The starting design is a nanobody that sits across two neighbouring patches of its target, a polyhydroxyalkanoic acid system protein from a Halobacteriovoraceae bacterium. One patch is helical and largely hydrophobic, and the other is a lysine-bearing loop.

Target sequence: MDKTIQYDKTANKDEAYEAVKKAITPETIAKFKVSADLDYRDGDKKILAKGKGFELKIDFMEDQLGIDLSLSFMLKPFKPKIIEGLEKQLVRIV

Starting nanobody: DVQLVESGGGLVQPGGSLRLSCAASESISGIYLLAWYRQGPGEQRELVAVISSDGITSYADSVKGRFTISRDNAKNMVYLLMSNLRPEDTAVYYCNRVFATPWGQGTQVTVSS

Predicted complex (target, then binder):
Amino acid sequence: MDKTIQYDKTANKDEAYEAVKKAITPETIAKFKVSADLDYRDGDKKILAKGKGFELKIDFMEDQLGIDLSLSFMLKPFKPKIIEGLEKQLVRIV
Amino acid sequence: DVQLVESGGGLVQPGGSLRLSCAASESISGIYLLAWYRQGPGEQRELVAVISSDGITSYADSVKGRFTISRDNAKNMVYLLMSNLRPEDTAVYYCNRVFATPWGQGTQVTVSS
């Protein structure tokens, strides 16, 4: 687990999952010019995003979500700041 | 929408040098990761060099010590200085934001005697 974020604006994992799912869509990915395949796992409350050189997993737990970001070798030095950017966006949602 | 246009390619002898340029249509100061990629004959496009907005760089092992990526936010330019070129460096070179589509036309670099 690279980062965890406590829910603040949502009451539970179901609300947090739906809020993030609504914010992370093929349309928003395309708007930011990012190429990624999205996989929403409603039963497990997980969101996966896979692109060239990265894989992002978001796991929704009872009172927090967890972020796991996998990067290709050349991109690993940039992981802390990418995680920081993701955290800033998710904190506004959950 | 940012367009990135590559230039500066050409024919060069082994051991030679070239500087590739990438001109952006809009400000690049807000773009965290910019990169050069290359695609050789019959190969998949590969990441060659990356530079962050705060100047941190990363290179493929095959080009370390020979290639230098830089960015000039004031001029909206990204550069790739290539030294000690080898025939294996022959490829179309592309500039893009990391994780982004679409791709420009690229610039051809051919290293041959």

Numbering runs sequentially along each chain, without an antibody scheme. Every structure and every effect on binding here comes from a model's prediction, and none has been measured.

The binder's Y32, L33, V50, S52, I56 and S58 surround target F78, while L47 and V98 rest on target L75. In CDR3, F99 reaches target F54 and L75, and the backbones of F99 and T101 hydrogen-bond to those of target S35 and K33. The binder's D1 forms a salt bridge with that lysine. This design is our first baseline.

We begin with Y32A, T57P, S58G and F99P. Predicted affinity decreases sharply, and the model cannot place the variant reliably. The edits remove aromatic rings from both patches, and proline lacks the backbone NH that position 99 may need to pair with target S35.

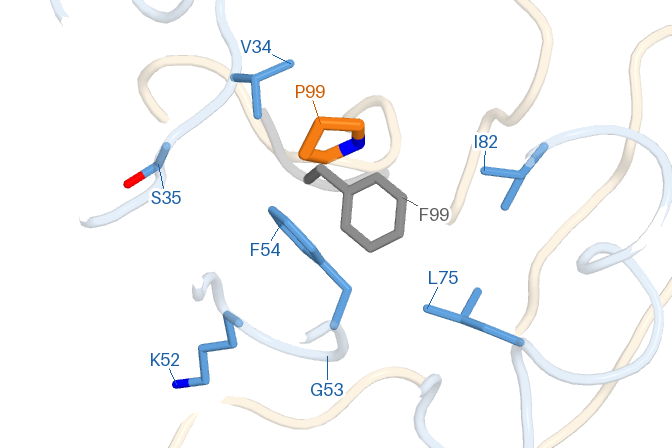
F99P, laid onto the baseline's pose near target V34, S35, F54 and L75, with the old side chain gray, the new one orange and target residues blue. Throughout, dashed lines are the polar contacts of just the one model drawn; some don't hold up in repeat predictions, and the text doesn't count them.

Next come D54F in CDR2 and T101F in CDR3, which are predicted to impair binding. The binder's new F54 lies against target K81, and F101 spreads over target A30, K33, V34 and S35 while keeping its backbone bond. These added contacts do not explain the loss.

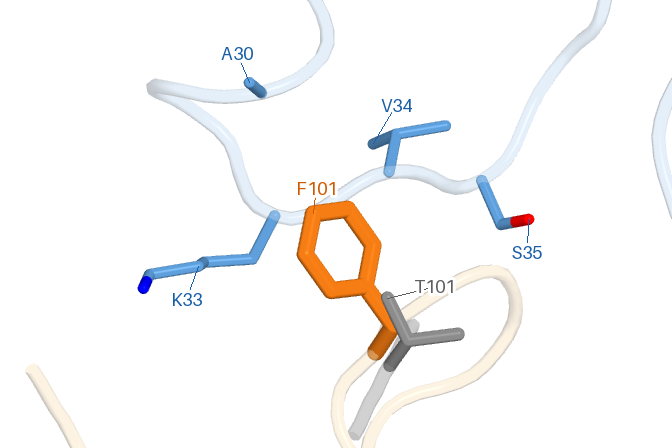
T101F beside target A30, K33, V34 and S35.

With S58I, R97W, F99W and A100W, predicted binding is essentially unchanged. I58 trades a hydrogen bond for packing on target M74, P77 and F78. W97 and W100 meet target K33, and W99 extends to target V34, L71 and I82. However, L47 and V98 leave target L75, so gains and losses may cancel.

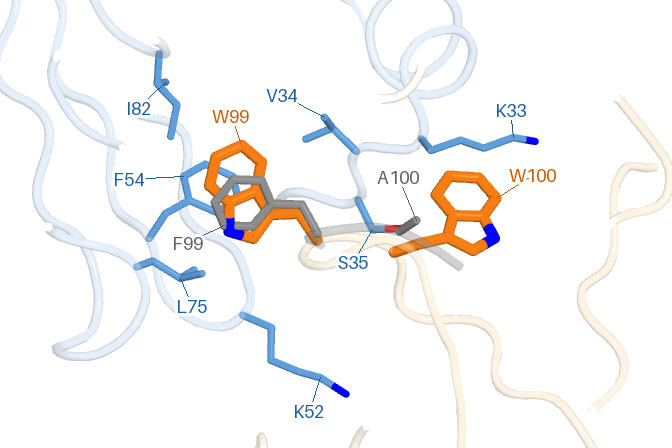
F99W and A100W among target K33, V34, F54, L75 and I82.

The variant with T57V, S58H, R97F and A100Y comes out ahead in the prediction. H58 keeps the hydrogen bond to the backbone of target M74 and adds packing on M74 and P77, while V57 makes no lasting contact. F97 and Y100 replace residues that only grazed target K33. Both now pack on it, plausibly because rings suit the long hydrocarbon stem of lysine, and their backbones bond to target K52. The binder's E26 also pairs with K33. No single edit can take the credit, and all four enter the baseline.

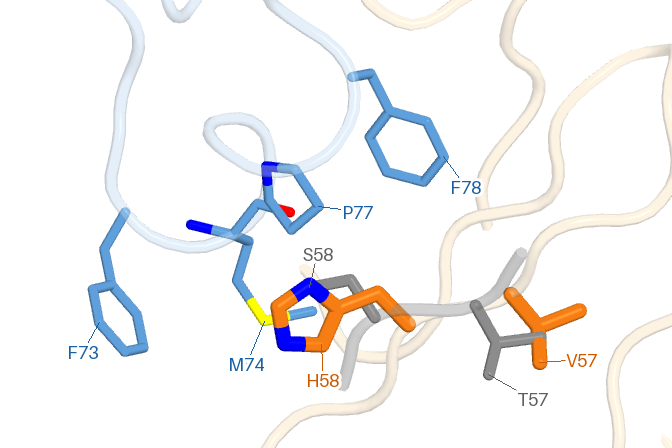
S58H and T57V near target M74, P77 and F78.

Now take Y32H, L33I, Y59R and Y100W, which leave predicted affinity about level. H32 gives up tyrosine's contacts with target F78, K81 and I82 and meets target K33 instead, while R59 stays peripheral. I33 reaches target I82 and W100 covers more of the loop, perhaps compensating for this and for the lost E26 salt bridge. The baseline stays.

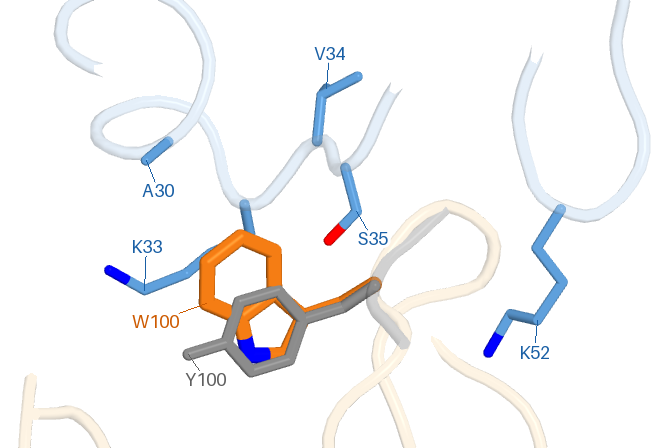
Y100W beside target A30, K33, V34, S35 and K52.

For Y32F, N96T, V98G and T101V, predicted binding is greatly reduced. The binder's F32 and G98 lose hold of the helical patch, and T96 makes no steady contact. V101 lacks the hydroxyl with which threonine bonds to target S35 in this baseline. The backbone bonds to target K52 also disappear, suggesting that CDR3 has shifted.

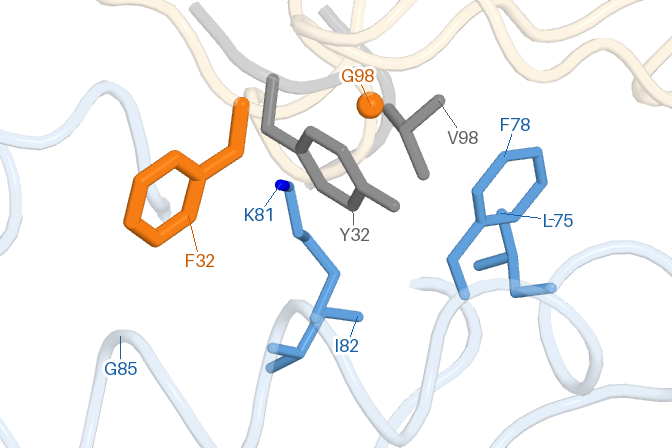
Y32F and V98G near target L75, F78, K81 and I82.

Combining Y32L, H58S, F97R and Y100A makes predicted affinity much lower. Three edits restore starting residues, removing the packing on target K33 from positions 97 and 100 and on target P77 from position 58. L32 also misses target F78. The returning D1 salt bridge apparently cannot make up for this.

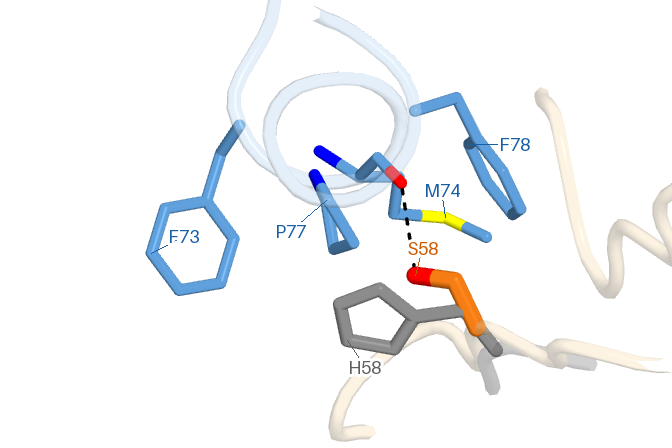
H58S beside target M74, P77 and F78.

Y32R, D54A, F97D and F99M together fall far behind in the prediction. No dependable binding arrangement emerges, so we can reason only from the baseline. Three aromatic contact residues are gone, as is the salt bridge that D54 makes there with target K81.

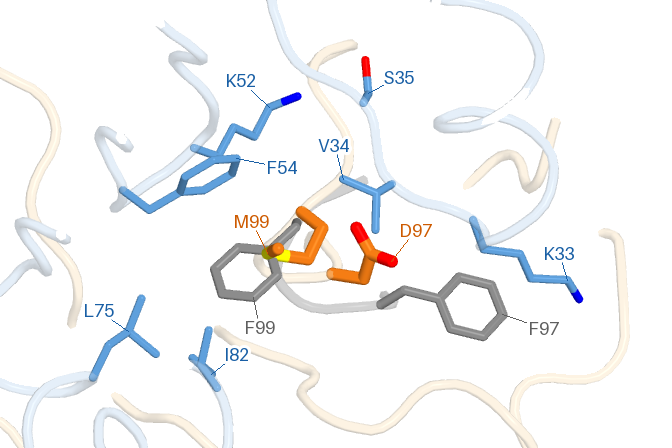
F99M and F97D near target K33, V34, K52, F54 and L75.

The edits Y32T, L33I, I56V and F99H are predicted to impair binding severely. I33 and V56 still touch target F78, but T32 disengages. H99 keeps its backbone bond and gains a bond to target K52, yet loses target L71, L75 and I82, all of which F99 reaches in the baseline. A polar ring probably suits that hydrophobic pocket poorly.

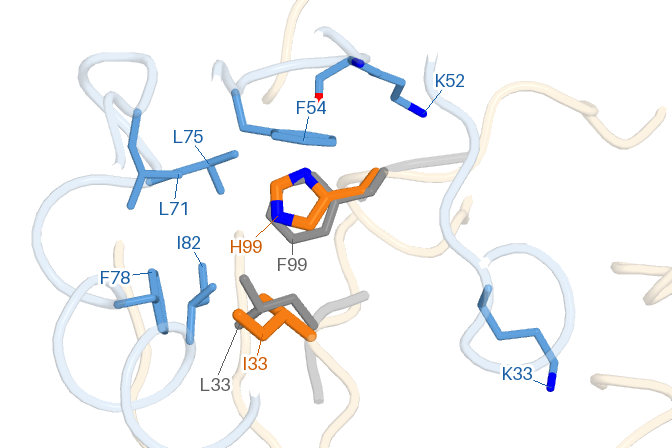
F99H and L33I among target F54, L71, L75, F78 and I82.

With L33Y, D54Q, H58Y and Y100R, predicted affinity drops steeply, and the model settles on no trustworthy complex. Larger rings might crowd target F78, and arginine brings positive charge near target K33 and K52, but neither idea is tested separately.

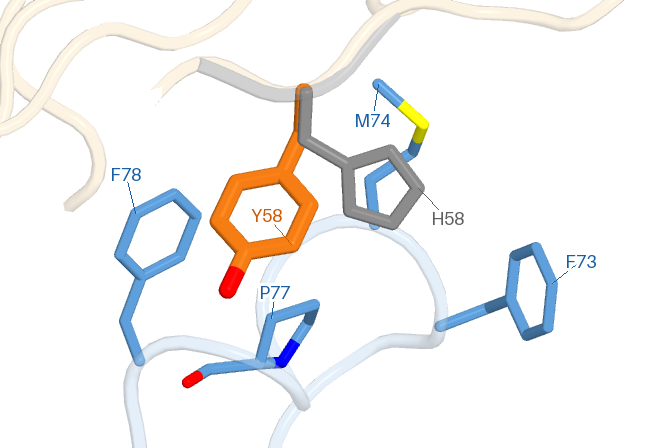
H58Y, laid onto the baseline's pose near target M74, P77 and F78.

For the CDR2 pair S52I and H58F, predicted binding is strongly reduced. F58 keeps target P77 and F78 but loses both its packing and its hydrogen bond with target M74. I52 still touches target F78, while Y32 and I56 lose it. Extra bulk may disturb the close fit around that ring.

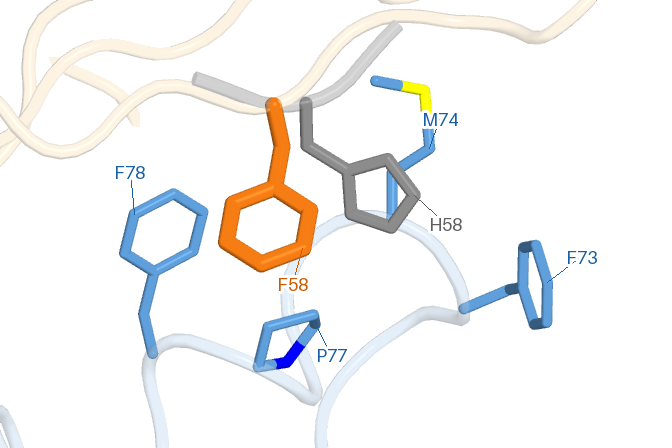
H58F beside target M74, P77 and F78.

Next, Y32F, F97M, F99Y and P102V come out far behind in the prediction. M97 still packs on target K33, but the binder's F32 and V102 make no sustained contact. Y99 leaves target V34, L71 and I82 for K52 and G53, possibly because its hydroxyl is hard to bury.

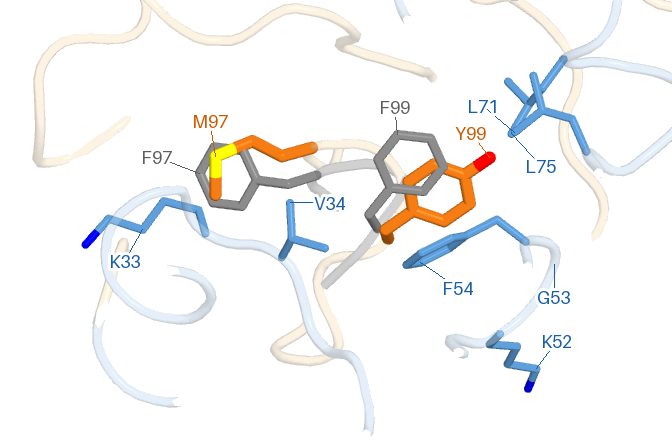
F99Y and F97M near target K33, K52, G53, F54 and L75.

Predicted affinity decreases greatly with Y32F, D54P, V98L and P102L. The binder's F32 retains only target K81, P54 cannot form the salt bridge, and L102 sits clear of the target. L98 still meets target L75, but V50 loses it and the backbone bonds to target K52 vanish, so both patches seem disturbed.

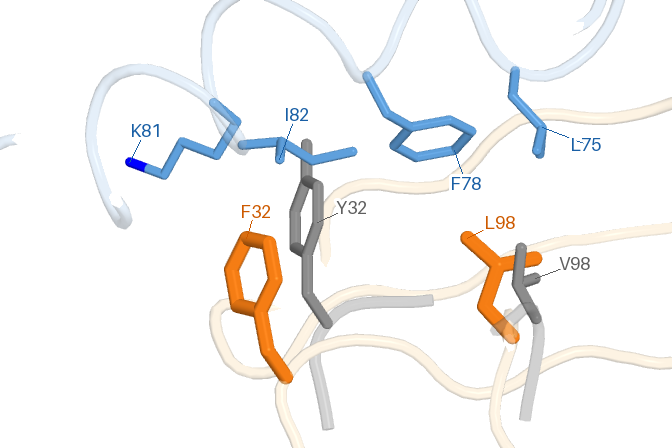
Y32F and V98L near target L75, F78, K81 and I82.

The pair H58I and F97Y is predicted to improve binding. I58 packs on target M74, P77 and F78 without histidine's hydrogen bond, suggesting that this bond is dispensable when the hydrophobic fit is good. Y97 keeps phenylalanine's contacts with target K33 and K52, and Y100 now reaches target V34. We cannot separate the two edits, and both join the baseline.

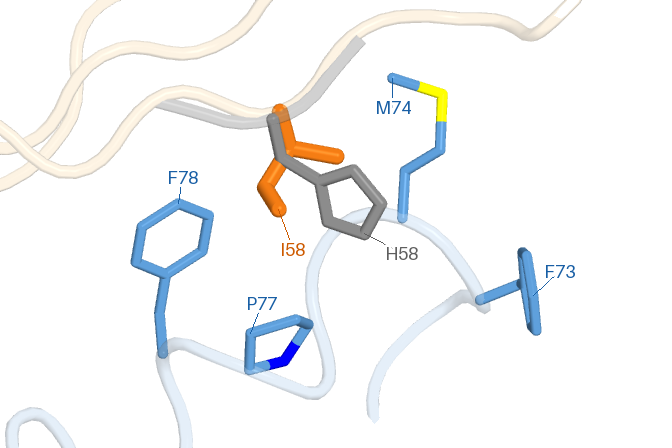
H58I beside target M74, P77 and F78.

With Y32F and Y100G, predicted affinity is lower. The binder's F32 keeps all of tyrosine's packing partners. G100 makes backbone bonds to target K33 and K52 but has no side chain to cover K33 and V34. That lost packing is a plausible cause, although the missing hydroxyl at position 32 may also matter.

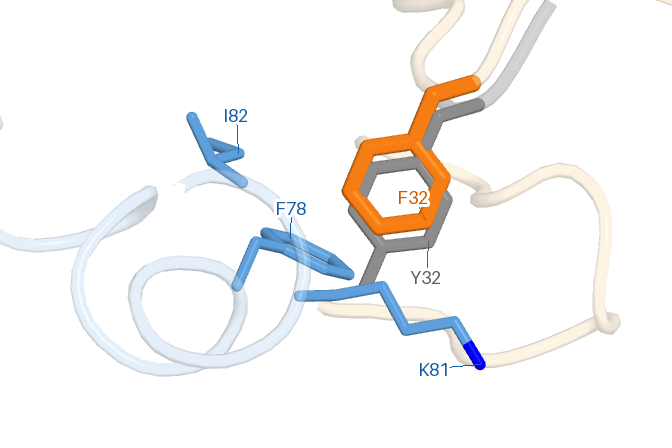
Y32F beside target F78, K81 and I82.

I58S and Y97R, both returns to starting residues, reduce predicted binding substantially. S58 regains its hydrogen bond but gives up packing on target M74 and P77. R97 makes no stable contact, perhaps repelled by the target's lysines, and the E26 salt bridge goes. Since V57 and Y100 remain, the comparison shows that the prediction depends strongly on positions 58 and 97 as a pair.

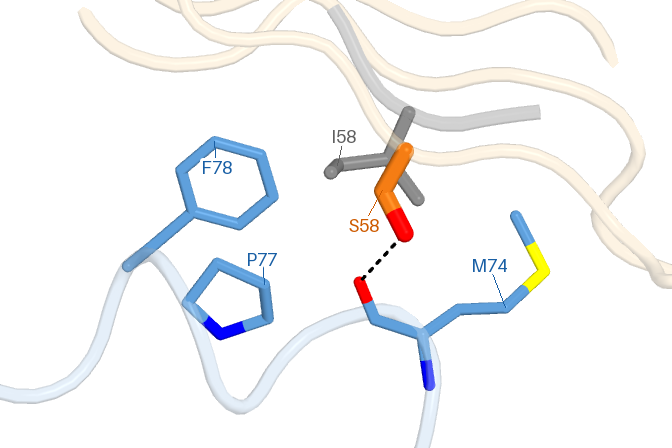
I58S beside target M74, P77 and F78.

Given Y32N, D54E, Y97I and F99T, predicted affinity is far lower. E54 forms a salt bridge with target K81, and I97 preserves tyrosine's contacts. But N32 only brushes the helix, and T99, despite an added hydrogen bond, no longer reaches target L71, L75 or I82. The new polar contacts seem a poor exchange for aromatic packing.

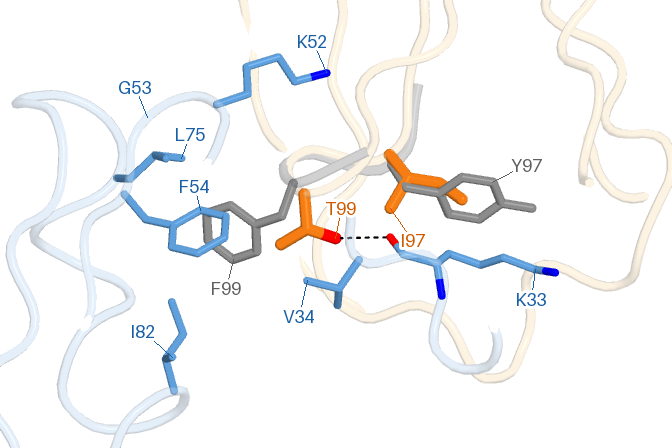
F99T and Y97I near target K33, V34, K52 and F54.

The best design overall therefore carries T57V, S58I, R97Y and A100Y. It comes out ahead of the start in the prediction, with a confidently modelled interface.

Final nanobody: DVQLVESGGGLVQPGGSLRLSCAASESISGIYLLAWYRQGPGEQRELVAVISSDGIVIYADSVKGRFTISRDNAKNMVYLLMSNLRPEDTAVYYCNYVFYTPWGQGTQVTVSS

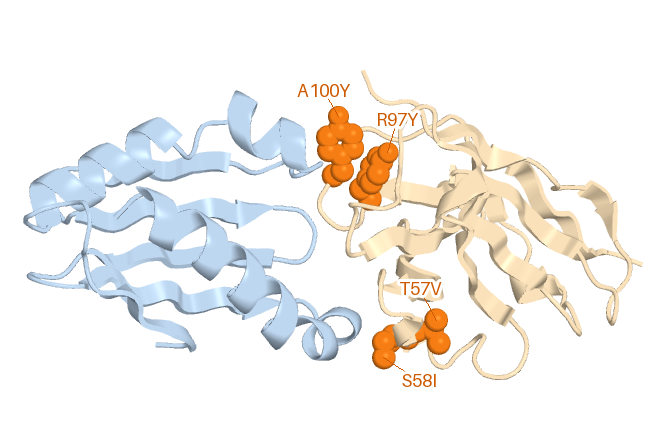
The final complex, with the target pale blue, the binder pale orange and side chains that differ from the start as orange spheres.

So what does this target want? On the helical patch, the predictions favor isoleucine at binder position 58, against target M74, P77 and F78. They also favor keeping Y32, L33, V50, S52 and I56 around target F78, with L47 and V98 on target L75. Position 99 suits a large hydrophobic ring that fills the pocket lined by target V34, F54, L71, L75 and I82 while its backbone pairs with S35. Phenylalanine serves there, and tryptophan is tolerated in one combination. Along the loop, the predictions favor aromatic residues at 97 and 100 against target K33, with backbone bonds to target K52, E26 as a charge partner for K33, and T101 bonding to target S35.

They disfavor small or polar replacements at 99, charged residues at 97, a bare position 100 and extra bulk around target F78. Changing Y32 is risky too, since no variant that does so comes out ahead. Most of these lessons rest on combined edits, so they are firmer for the overall pattern than for any one residue.